Side chain changes in a minibinder against a DUF922 protein

The target is the DUF922 domain-containing protein from Roseibium sp. RKSG952.

Target sequence: MKYTEMLNQIKTRGPKGHAAVTEWNVSWDWKCRVSLDVKTTYPQHVNLEGLSTSQKVSWHEFLSKLRLHENFHKFDGIQAARDVSDNWCLGARFIIKYWIAQSEILDLRTDHGRTDGVVLKL

Starting binder sequence: VNKDQRIEILGPNGDDPNGSSTIRIIQTAAALRRRAARFERMIRNTSDPELRAEYERHRAGVLEVAPEAEADEAARQ

Backbone model:
Amino acid sequence: MKYTEMLNQIKTRGPKGHAAVTEWNVSWDWKCRVSLDVKTTYPQHVNLEGLSTSQKVSWHEFLSKLRLHENFHKFDGIQAARDVSDNWCLGARFIIKYWIAQSEILDLRTDHGRTDGVVLKL
Amino acid sequence: VNKDQRIEILGPNGDDPNGSSTIRIIQTAAALRRRAARFERMIRNTSDPELRAEYERHRAGVLEVAPEAEADEAARQ
């Protein structure tokens, strides 16, 4: 995949140009045993052959910042699960909505991590 | 890490960039005993009979789980 095409795919991948997606779901049973399912999807099928040294460095820096940003979403999910468990599953829907909102606010505040360096340069 | 909880990872861990993880939140026996005490206080302070009965059911559930947590912690030394 050429570098230009790679830039284009990152801009167009997923809804509204998201480079990665983190999805989490909190569930529990009648004894309030709480679990979190987390999946992060990163850009796939990226071929680094033919990239310059500068372009490879730029790609790896981008991925590093991208993983850090998506880890914040993962940590929001973990905190949601911890809060649901800590409250004996009372008000679980409200707690989950709160942490979904925090993850949405993070993306609004940082333009999906771009202000924290989640940009592919060059 | 919160000393009142531990985290158990089931399946692929977070170093697989496209993998899924299941994370379980496990309350300590001490945290469960504190939760039961909190429900006991809520029972004492609630005048609504329906709310009181709800809190009593929750307290009973916490106390049912607490011995399981104690046994698990003893086994994990």

All structures and effects here come from a predictive model, not from measurement, and real binding may differ.

Problem. The starting binder is the first reference. Its loop residue Val1 grazes target Arg82, while loop residue Pro17 has no stable partner. What does Val1Leu/Pro17Ile do?

Solution. Predicted affinity holds steady, and the reference stays. Leu1 only brushes target Gln79 and Arg82. Ile17 settles against target Tyr42, but this hydrophobic contact apparently adds little.

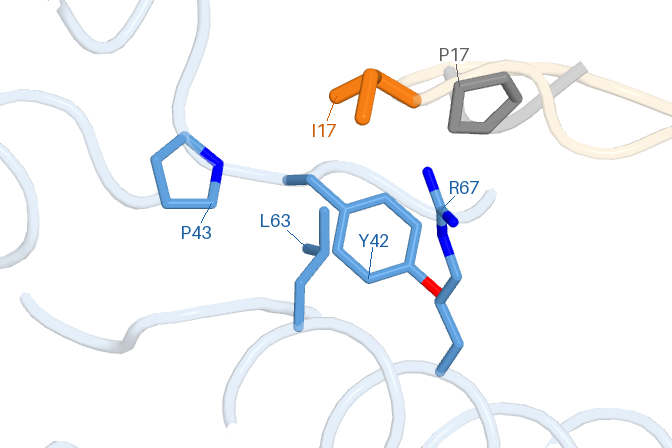
Pro17Ile near target Tyr42, with the old side chain gray, the new one orange and target residues blue. Only one of the repeated predictions is pictured each time, with dashes for its possible hydrogen bonds; the text counts only contacts that most of the models share.

Problem. Ser21 in binder strand 2 pairs its backbone with target Val38, and Phe39 in helix 1 rests on target Trp88 and Leu90. How does Ser21Ala/Phe39Leu fare?

Solution. Predicted affinity is about the same, so neither change is kept. Ala21 retains the backbone hydrogen bond, which needs no hydroxyl. Leu39 loses the phenylalanine's contacts without an evident net cost.

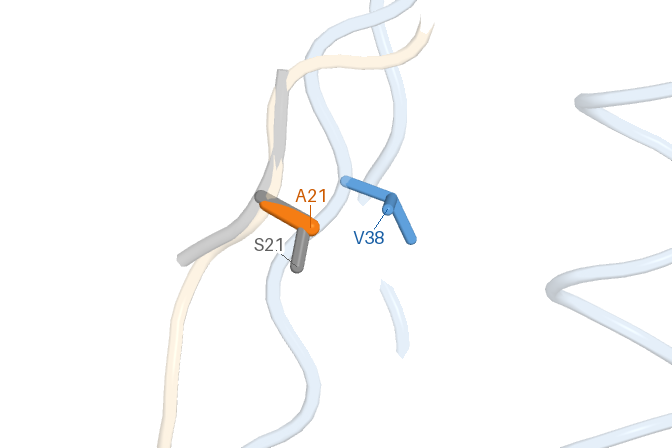
Ser21Ala beside target Val38.

Problem. Ile7 in binder strand 1 skims target Ile78, and Arg24 in strand 2 skims target Val34 and Ser35. What follows from Ile7Val/Arg24Asn?

Solution. Predicted affinity hardly moves, and the reference stands. The shorter Val7 loses contact, while Asn24 hydrogen-bonds to target Ser35. Both effects may be small, or they may cancel.

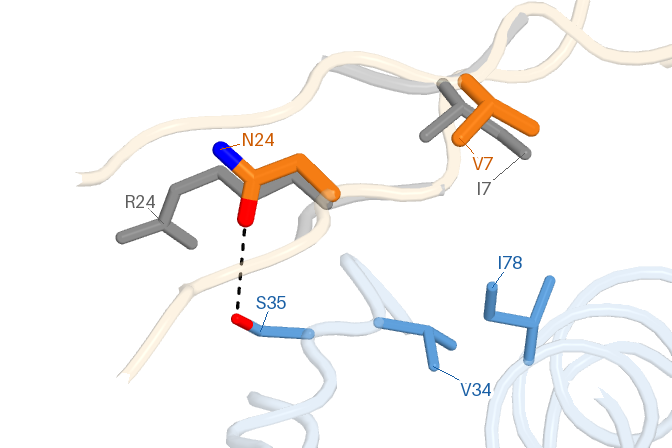
Arg24Asn and Ile7Val with target Val34, Ser35 and Ile78.

Problem. Gln5 in binder strand 1 lies against target Arg82, hydrogen-bonding to its backbone and side chain. Arg35 in helix 1 bonds to the backbone of target Asp86 and touches target Asn87. What about Gln5Phe/Arg35Pro?

Solution. Predicted affinity falls sharply, and the model finds no reliable binding position. Phenylalanine cannot make glutamine's hydrogen bonds, and proline may distort the helix, so either could be responsible.

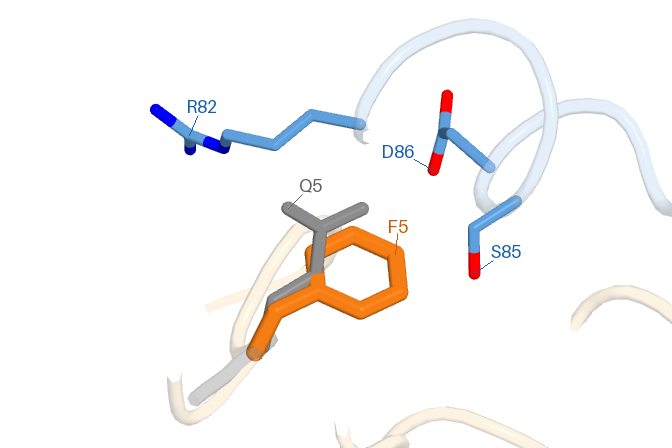
Gln5Phe with target Arg82, Ser85 and Asp86.

Problem. Ile25 in binder strand 2 pairs with the backbone of target Val34 and nestles among target Val34, Ala81, Arg82 and Ser85. Binder Arg35 meets target Asp86 and Asn87. What does Ile25Thr/Arg35Ala do?

Solution. There is a large decrease in predicted affinity, with no dependable modelled complex. The smaller, polar threonine probably suits this partly hydrophobic pocket poorly, though its effect is not separated from that of Ala35.

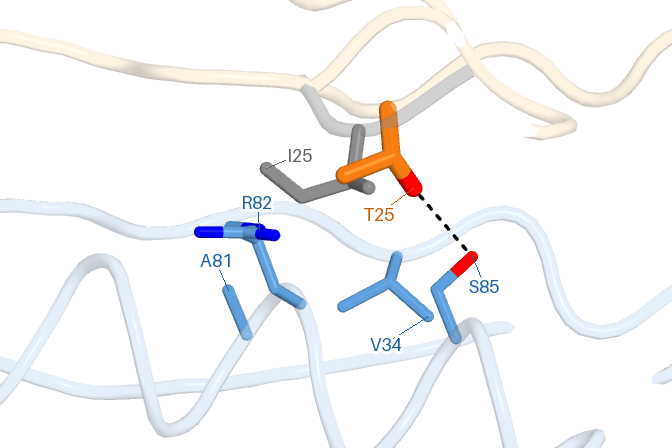
Ile25Thr among target Val34, Ala81, Arg82 and Ser85.

Problem. Binder Gln5 bonds to target Arg82, and Gly19 in strand 2 lightly meets target Val38, Lys39 and Thr40. How does Gln5Tyr/Gly19Phe compare?

Solution. Predicted affinity falls steeply, and the binder's placement becomes uncertain. An aromatic ring may disrupt the polar contacts at position 5, or crowd the target strand at position 19.

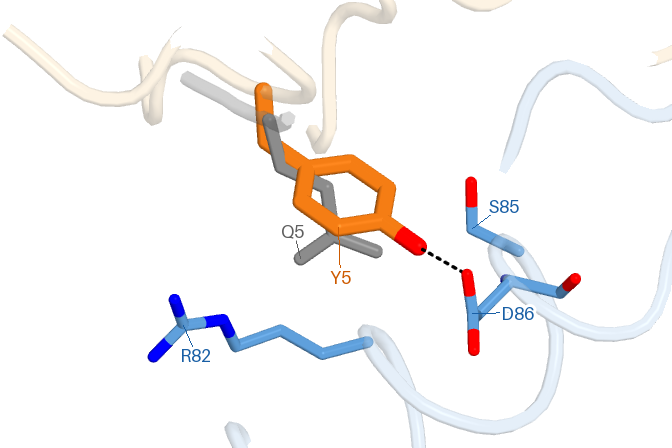
Gln5Tyr with target Arg82, Ser85 and Asp86.

Problem. Binder Pro17 lacks a lasting contact, and Glu68 in helix 2 forms a salt bridge with target Lys31. What results from Pro17Ala/Glu68Lys?

Solution. Predicted affinity decreases. Ala17 grazes target Tyr42 and binder Asn18 gains contacts with target Thr41 and Gln44, but the salt bridge disappears. Placing positive charge near target Lys31 is a plausible cause.

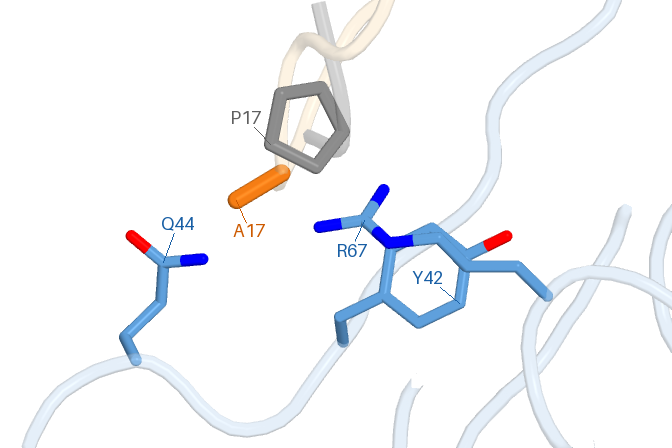
Pro17Ala near target Tyr42 and Gln44.

Problem. Binder Ile7 skims target Ile78, and binder Arg35 meets target Asp86 and Asn87. In helix 2, His58 and Val62 rest on target Trp88, with His58 also reaching target Leu90. What does Ile7Leu/Arg35Thr/His58Tyr/Val62Ala do?

Solution. Predicted affinity rises, and this variant becomes the reference. Leu7 lies against target Arg82. Thr35 only brushes target Trp88, but binder Arg38 takes over the bond to the backbone of target Asp86. Tyr58 and Ala62 keep their predecessors' partners. A larger ring beside a smaller neighbour may fit that hydrophobic patch better, though no single change can be credited.

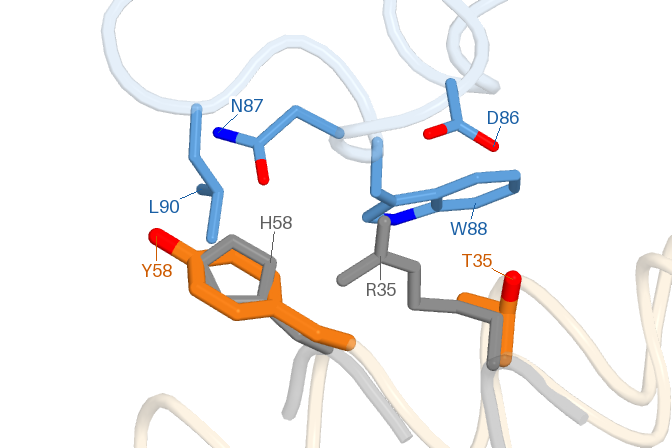
His58Tyr and Arg35Thr with target Asp86, Asn87, Trp88 and Leu90.

Problem. Binder Leu7 now rests on target Arg82. Light contacts join binder Pro17 to target Thr40 and Tyr42, and binder Gly19 and Arg24 to the target strand. How does Leu7Phe/Pro17Arg/Gly19Asn/Arg24His fare?

Solution. Predicted affinity decreases greatly, leaving no trustworthy arrangement to inspect. Extra bulk at position 7 or 19 might obstruct the fit, but the cause is unresolved.

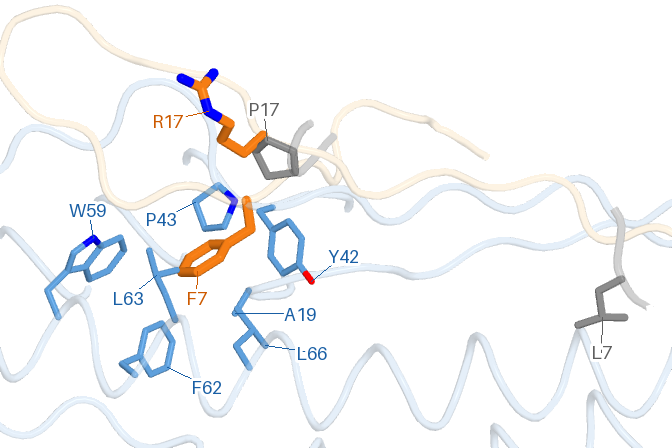
Leu7Phe and Pro17Arg laid onto the earlier design's pose, with target residues including Tyr42, Trp59 and Phe62.

Problem. Binder loop residue Asn13 grazes target Lys74, and binder Arg24 grazes target Val34 and Ser35. In helix 2, Ala62 sits on target Trp88 and Glu64 skims target Trp30 and Lys31. What about Asn13Ala/Arg24Trp/Ala62Met/Glu64Arg?

Solution. Predicted affinity falls far below the reference, and the model cannot place the binder with confidence. Repulsion between Arg64 and target Lys31 is one possibility, and crowding by Met62 or Trp24 is another.

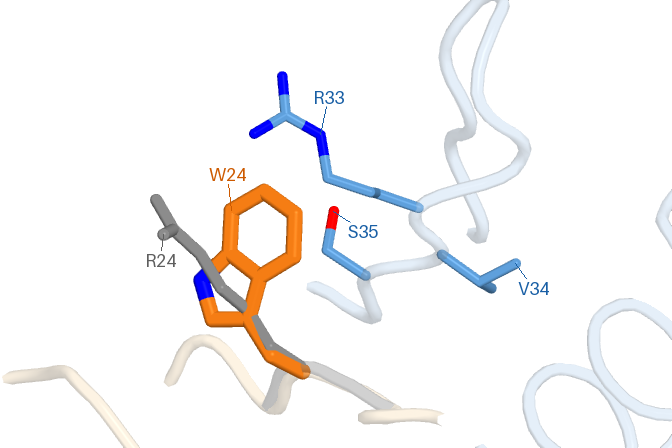
Arg24Trp beside target Arg33, Val34 and Ser35.

Problem. Binder Leu7 contacts target Arg82, Ser20 in strand 2 contacts target Lys39, and binder Tyr58 and Ala62 cover target Trp88. What follows from Leu7Tyr/Ser20Gln/Tyr58Arg/Ala62Arg?

Solution. A large fall in predicted affinity follows, with no reliable complex. Two charged arginines probably suit the hydrophobic patch poorly, and the ring at position 7 may contribute.

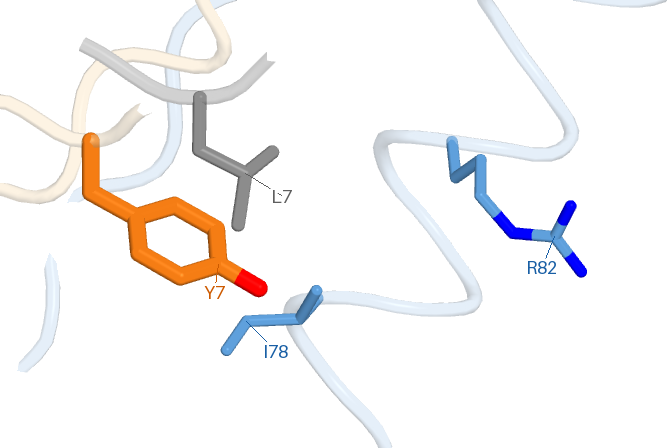
Leu7Tyr with target Ile78 and Arg82.

Problem. Binder Leu7 leans on target Arg82, while binder Glu64 just reaches target Trp30 and Lys31. What does Leu7Ala/Glu64Leu do?

Solution. Predicted affinity decreases. Neither new residue keeps a stable contact. Alanine seems too short to reach the arginine, and leucine offers no charge to attract the lysine.

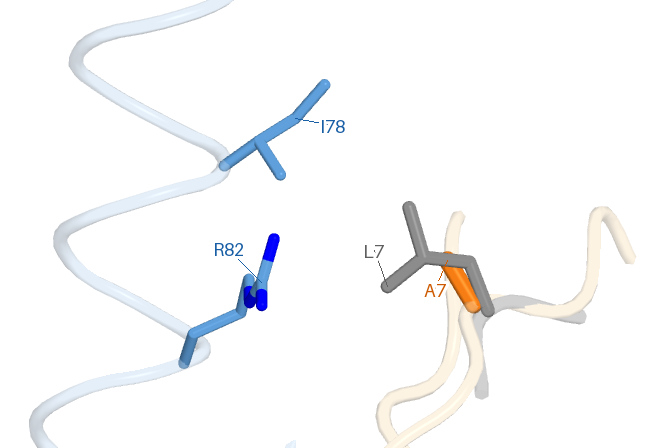
Leu7Ala with target Ile78 and Arg82.

Problem. Asn18 in binder strand 2 hydrogen-bonds to target Gln44 and the backbone of target Tyr42. Binder Thr35 brushes target Trp88, binder Ala62 rests on it, and binder Glu64 skims target Lys31. How does Asn18Tyr/Thr35Lys/Ala62Met/Glu64Asp compare?

Solution. Predicted affinity falls. Lys35 and Asp64 form salt bridges with target Asp86 and Lys31 respectively, and Met62 still touches target Trp88. However, Tyr18 loses the hydrogen bonds, binder Arg38 releases target Asp86, and binder Phe39 leaves target Trp88 and Leu90. These losses seem to outweigh the new charge pairs.

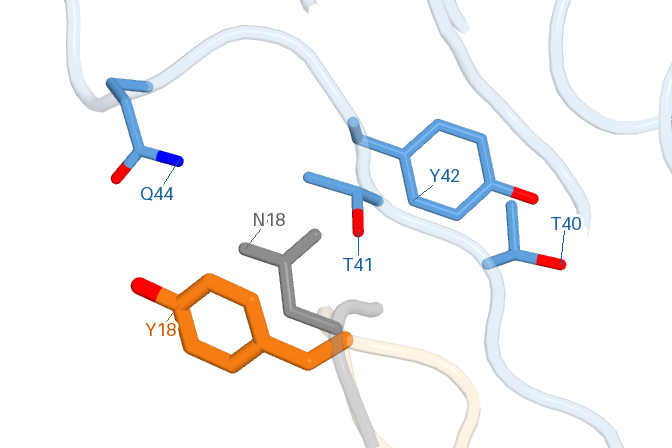
Asn18Tyr with target Thr40, Thr41, Tyr42 and Gln44.

Problem. On binder strand 2, Ser20 touches target Lys39, and Arg24 grazes target Val34 and Ser35. What results from Ser20Trp/Arg24Leu?

Solution. Predicted affinity is essentially unchanged, and the reference remains. Trp20 spreads over target Glu23, Asp37, Val38 and Lys39, and Leu24 meets target Ser35. Binder Asn18 loses its bond to target Gln44, which may offset the added packing.

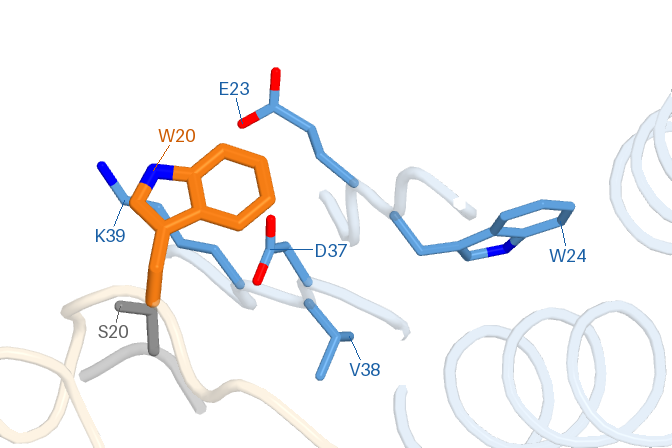
Ser20Trp with target Glu23, Asp37, Val38 and Lys39.

Problem. Neither Ser47 in a binder loop nor Pro67 in helix 2 has a lasting target contact. What does Ser47Asp/Pro67Val do?

Solution. Predicted affinity increases, making this the new reference. Neither new residue engages the target, but binder Gln5 and Gln27 gain hydrogen bonds to target Asp86. The effect is presumably indirect, perhaps through a more regular helix once proline is gone.

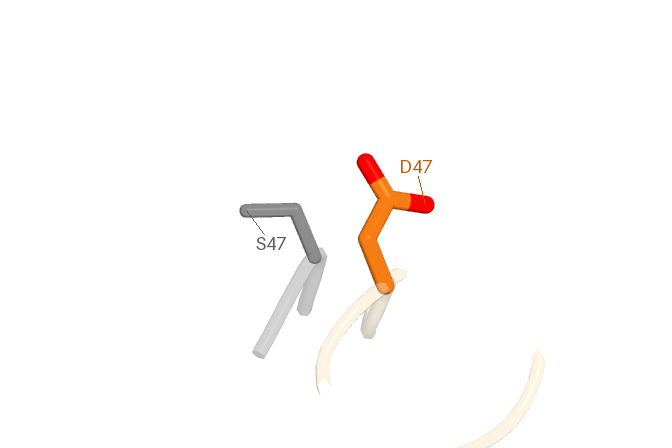
Ser47Asp, with no target residue near enough to draw.

Problem. In binder helix 2, Glu64 now forms a salt bridge with target Lys31, and Val65 lies against target Lys31 and Trp88. How does Glu64Ser/Val65Ile fare?

Solution. The result is a decrease in predicted affinity. Ser64 replaces the salt bridge with a hydrogen bond, Ile65 loses target Trp88, and binder Asn18 loses its bond to target Tyr42. Weaker charge pairing and poorer packing could both matter.

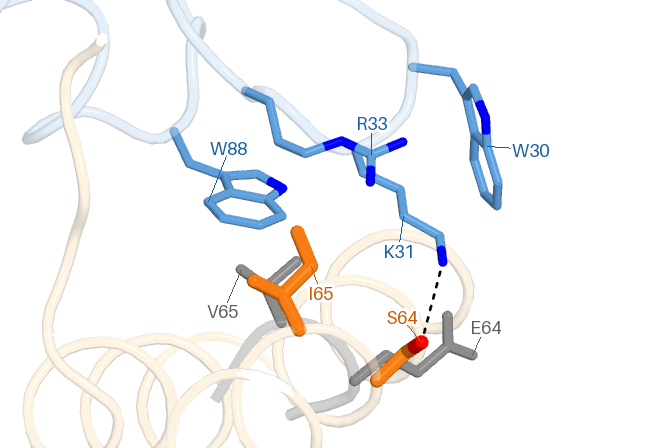
Val65Ile and Glu64Ser near target Lys31 and Trp88.

Problem. Binder Asn18 bonds to the backbone of target Tyr42. Ile23, also in strand 2, pairs with target Leu36 and fits against target Leu36 and Ile78. What about Asn18Ile/Ile23Leu?

Solution. Predicted affinity falls. Leu23 keeps the same partners, whereas Ile18 trades the hydrogen bond for contact with target Thr41. That trade is the likelier cause, although leucine's different shape cannot be excluded.

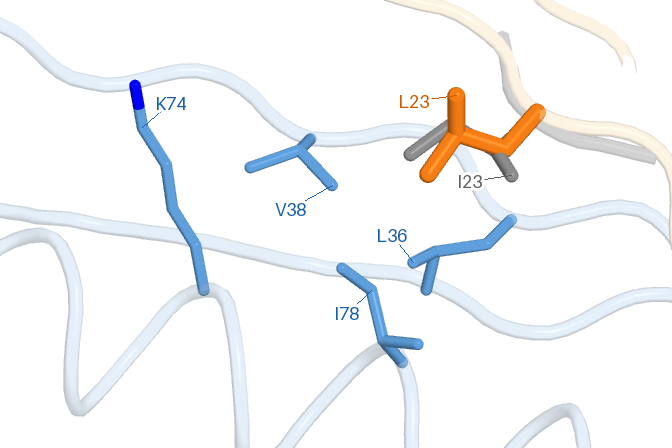
Ile23Leu among target Leu36, Val38, Lys74 and Ile78.

Problem. Binder loop residue Asp16 has no stable partner. Gln27 in strand 2 hydrogen-bonds to target Asp86 and the backbone of target Ser85. What follows from Asp16Gly/Gln27Pro?

Solution. Predicted affinity rises, and both changes enter the reference. Gly16 makes no lasting contact, and Pro27 gives up the hydrogen bonds, merely brushing target Ser85. The contacts do not explain the gain.

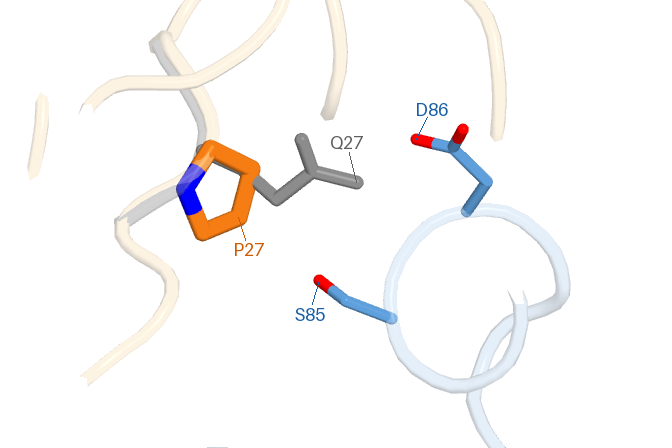
Gln27Pro beside target Ser85 and Asp86.

Problem. Binder Ser21 pairs with target Val38, and binder Ile23 fits against target Leu36 and Ile78. Leu32 in helix 1 touches target Trp88, while binder Glu68 now lacks a steady partner. What does Ser21Arg/Ile23Phe/Leu32Phe/Glu68Leu do?

Solution. Predicted affinity decreases sharply. Backbone pairing survives, Phe32 still meets target Trp88, and Leu68 remains unengaged. Phe23, however, leaves target Ile78 for target Val38 and Lys74. Binder Leu7 and Ile25 lose target Arg82, binder Ala62 loses target Trp88, and binder Arg24 approaches the like charge of target Arg33. The larger side chains probably shift the whole fit.

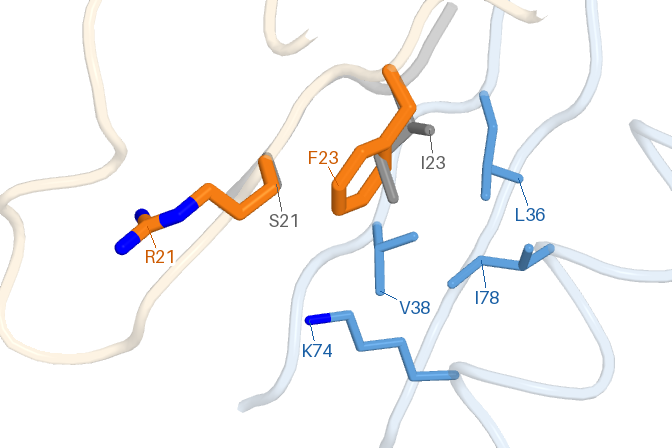
Ile23Phe and Ser21Arg with target Leu36, Val38, Lys74 and Ile78.

The best design overall carries Ile7Leu/Asp16Gly/Gln27Pro/Arg35Thr/Ser47Asp/His58Tyr/Val62Ala/Pro67Val. Its predicted affinity is far above that of the starting binder, and its interface is modelled with confidence.

Final binder sequence: VNKDQRLEILGPNGDGPNGSSTIRIIPTAAALRRTAARFERMIRNTDDPELRAEYERYRAGALEVAVEAEADEAARQ

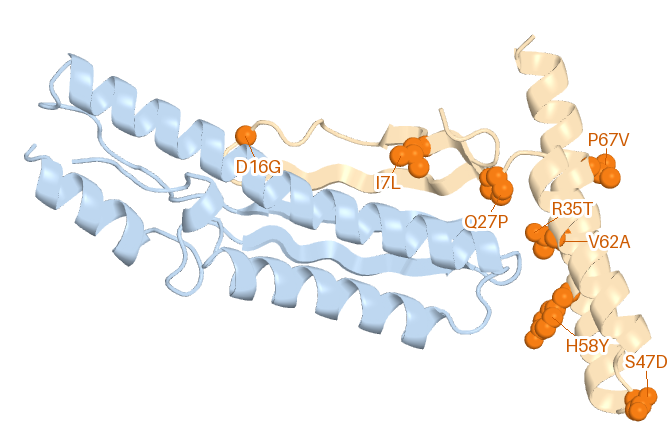
The final complex, with the target pale blue, the binder pale orange and side chains that differ from the start as orange spheres.

The predictions favor a binder that extends the target's sheet, with Gly19, Ser21, Ile23 and Ile25 pairing with the backbones of target Thr40, Val38, Leu36 and Val34. Medium-sized aliphatic side chains at binder positions 7, 23 and 25 cover the target helix around Ile78 and Arg82. Binder Leu32, Phe39, Tyr58, Ala62 and Val65 give target Trp88 a largely hydrophobic surround. Around these patches, the model favors hydrogen-bonding side chains at binder positions 5, 18 and 38, and an acid at 64 facing target Lys31.

The predictions disfavor variants with aromatic rings at binder positions 5, 7 or 23, larger residues at 19 or 62, a polar residue at 25, proline at 35, or positive charge facing target Lys31 or Trp88. Each of these appears only alongside other changes, so the individual warnings are inferences. Added contacts alone do not reliably raise predicted affinity, especially when they displace existing ones.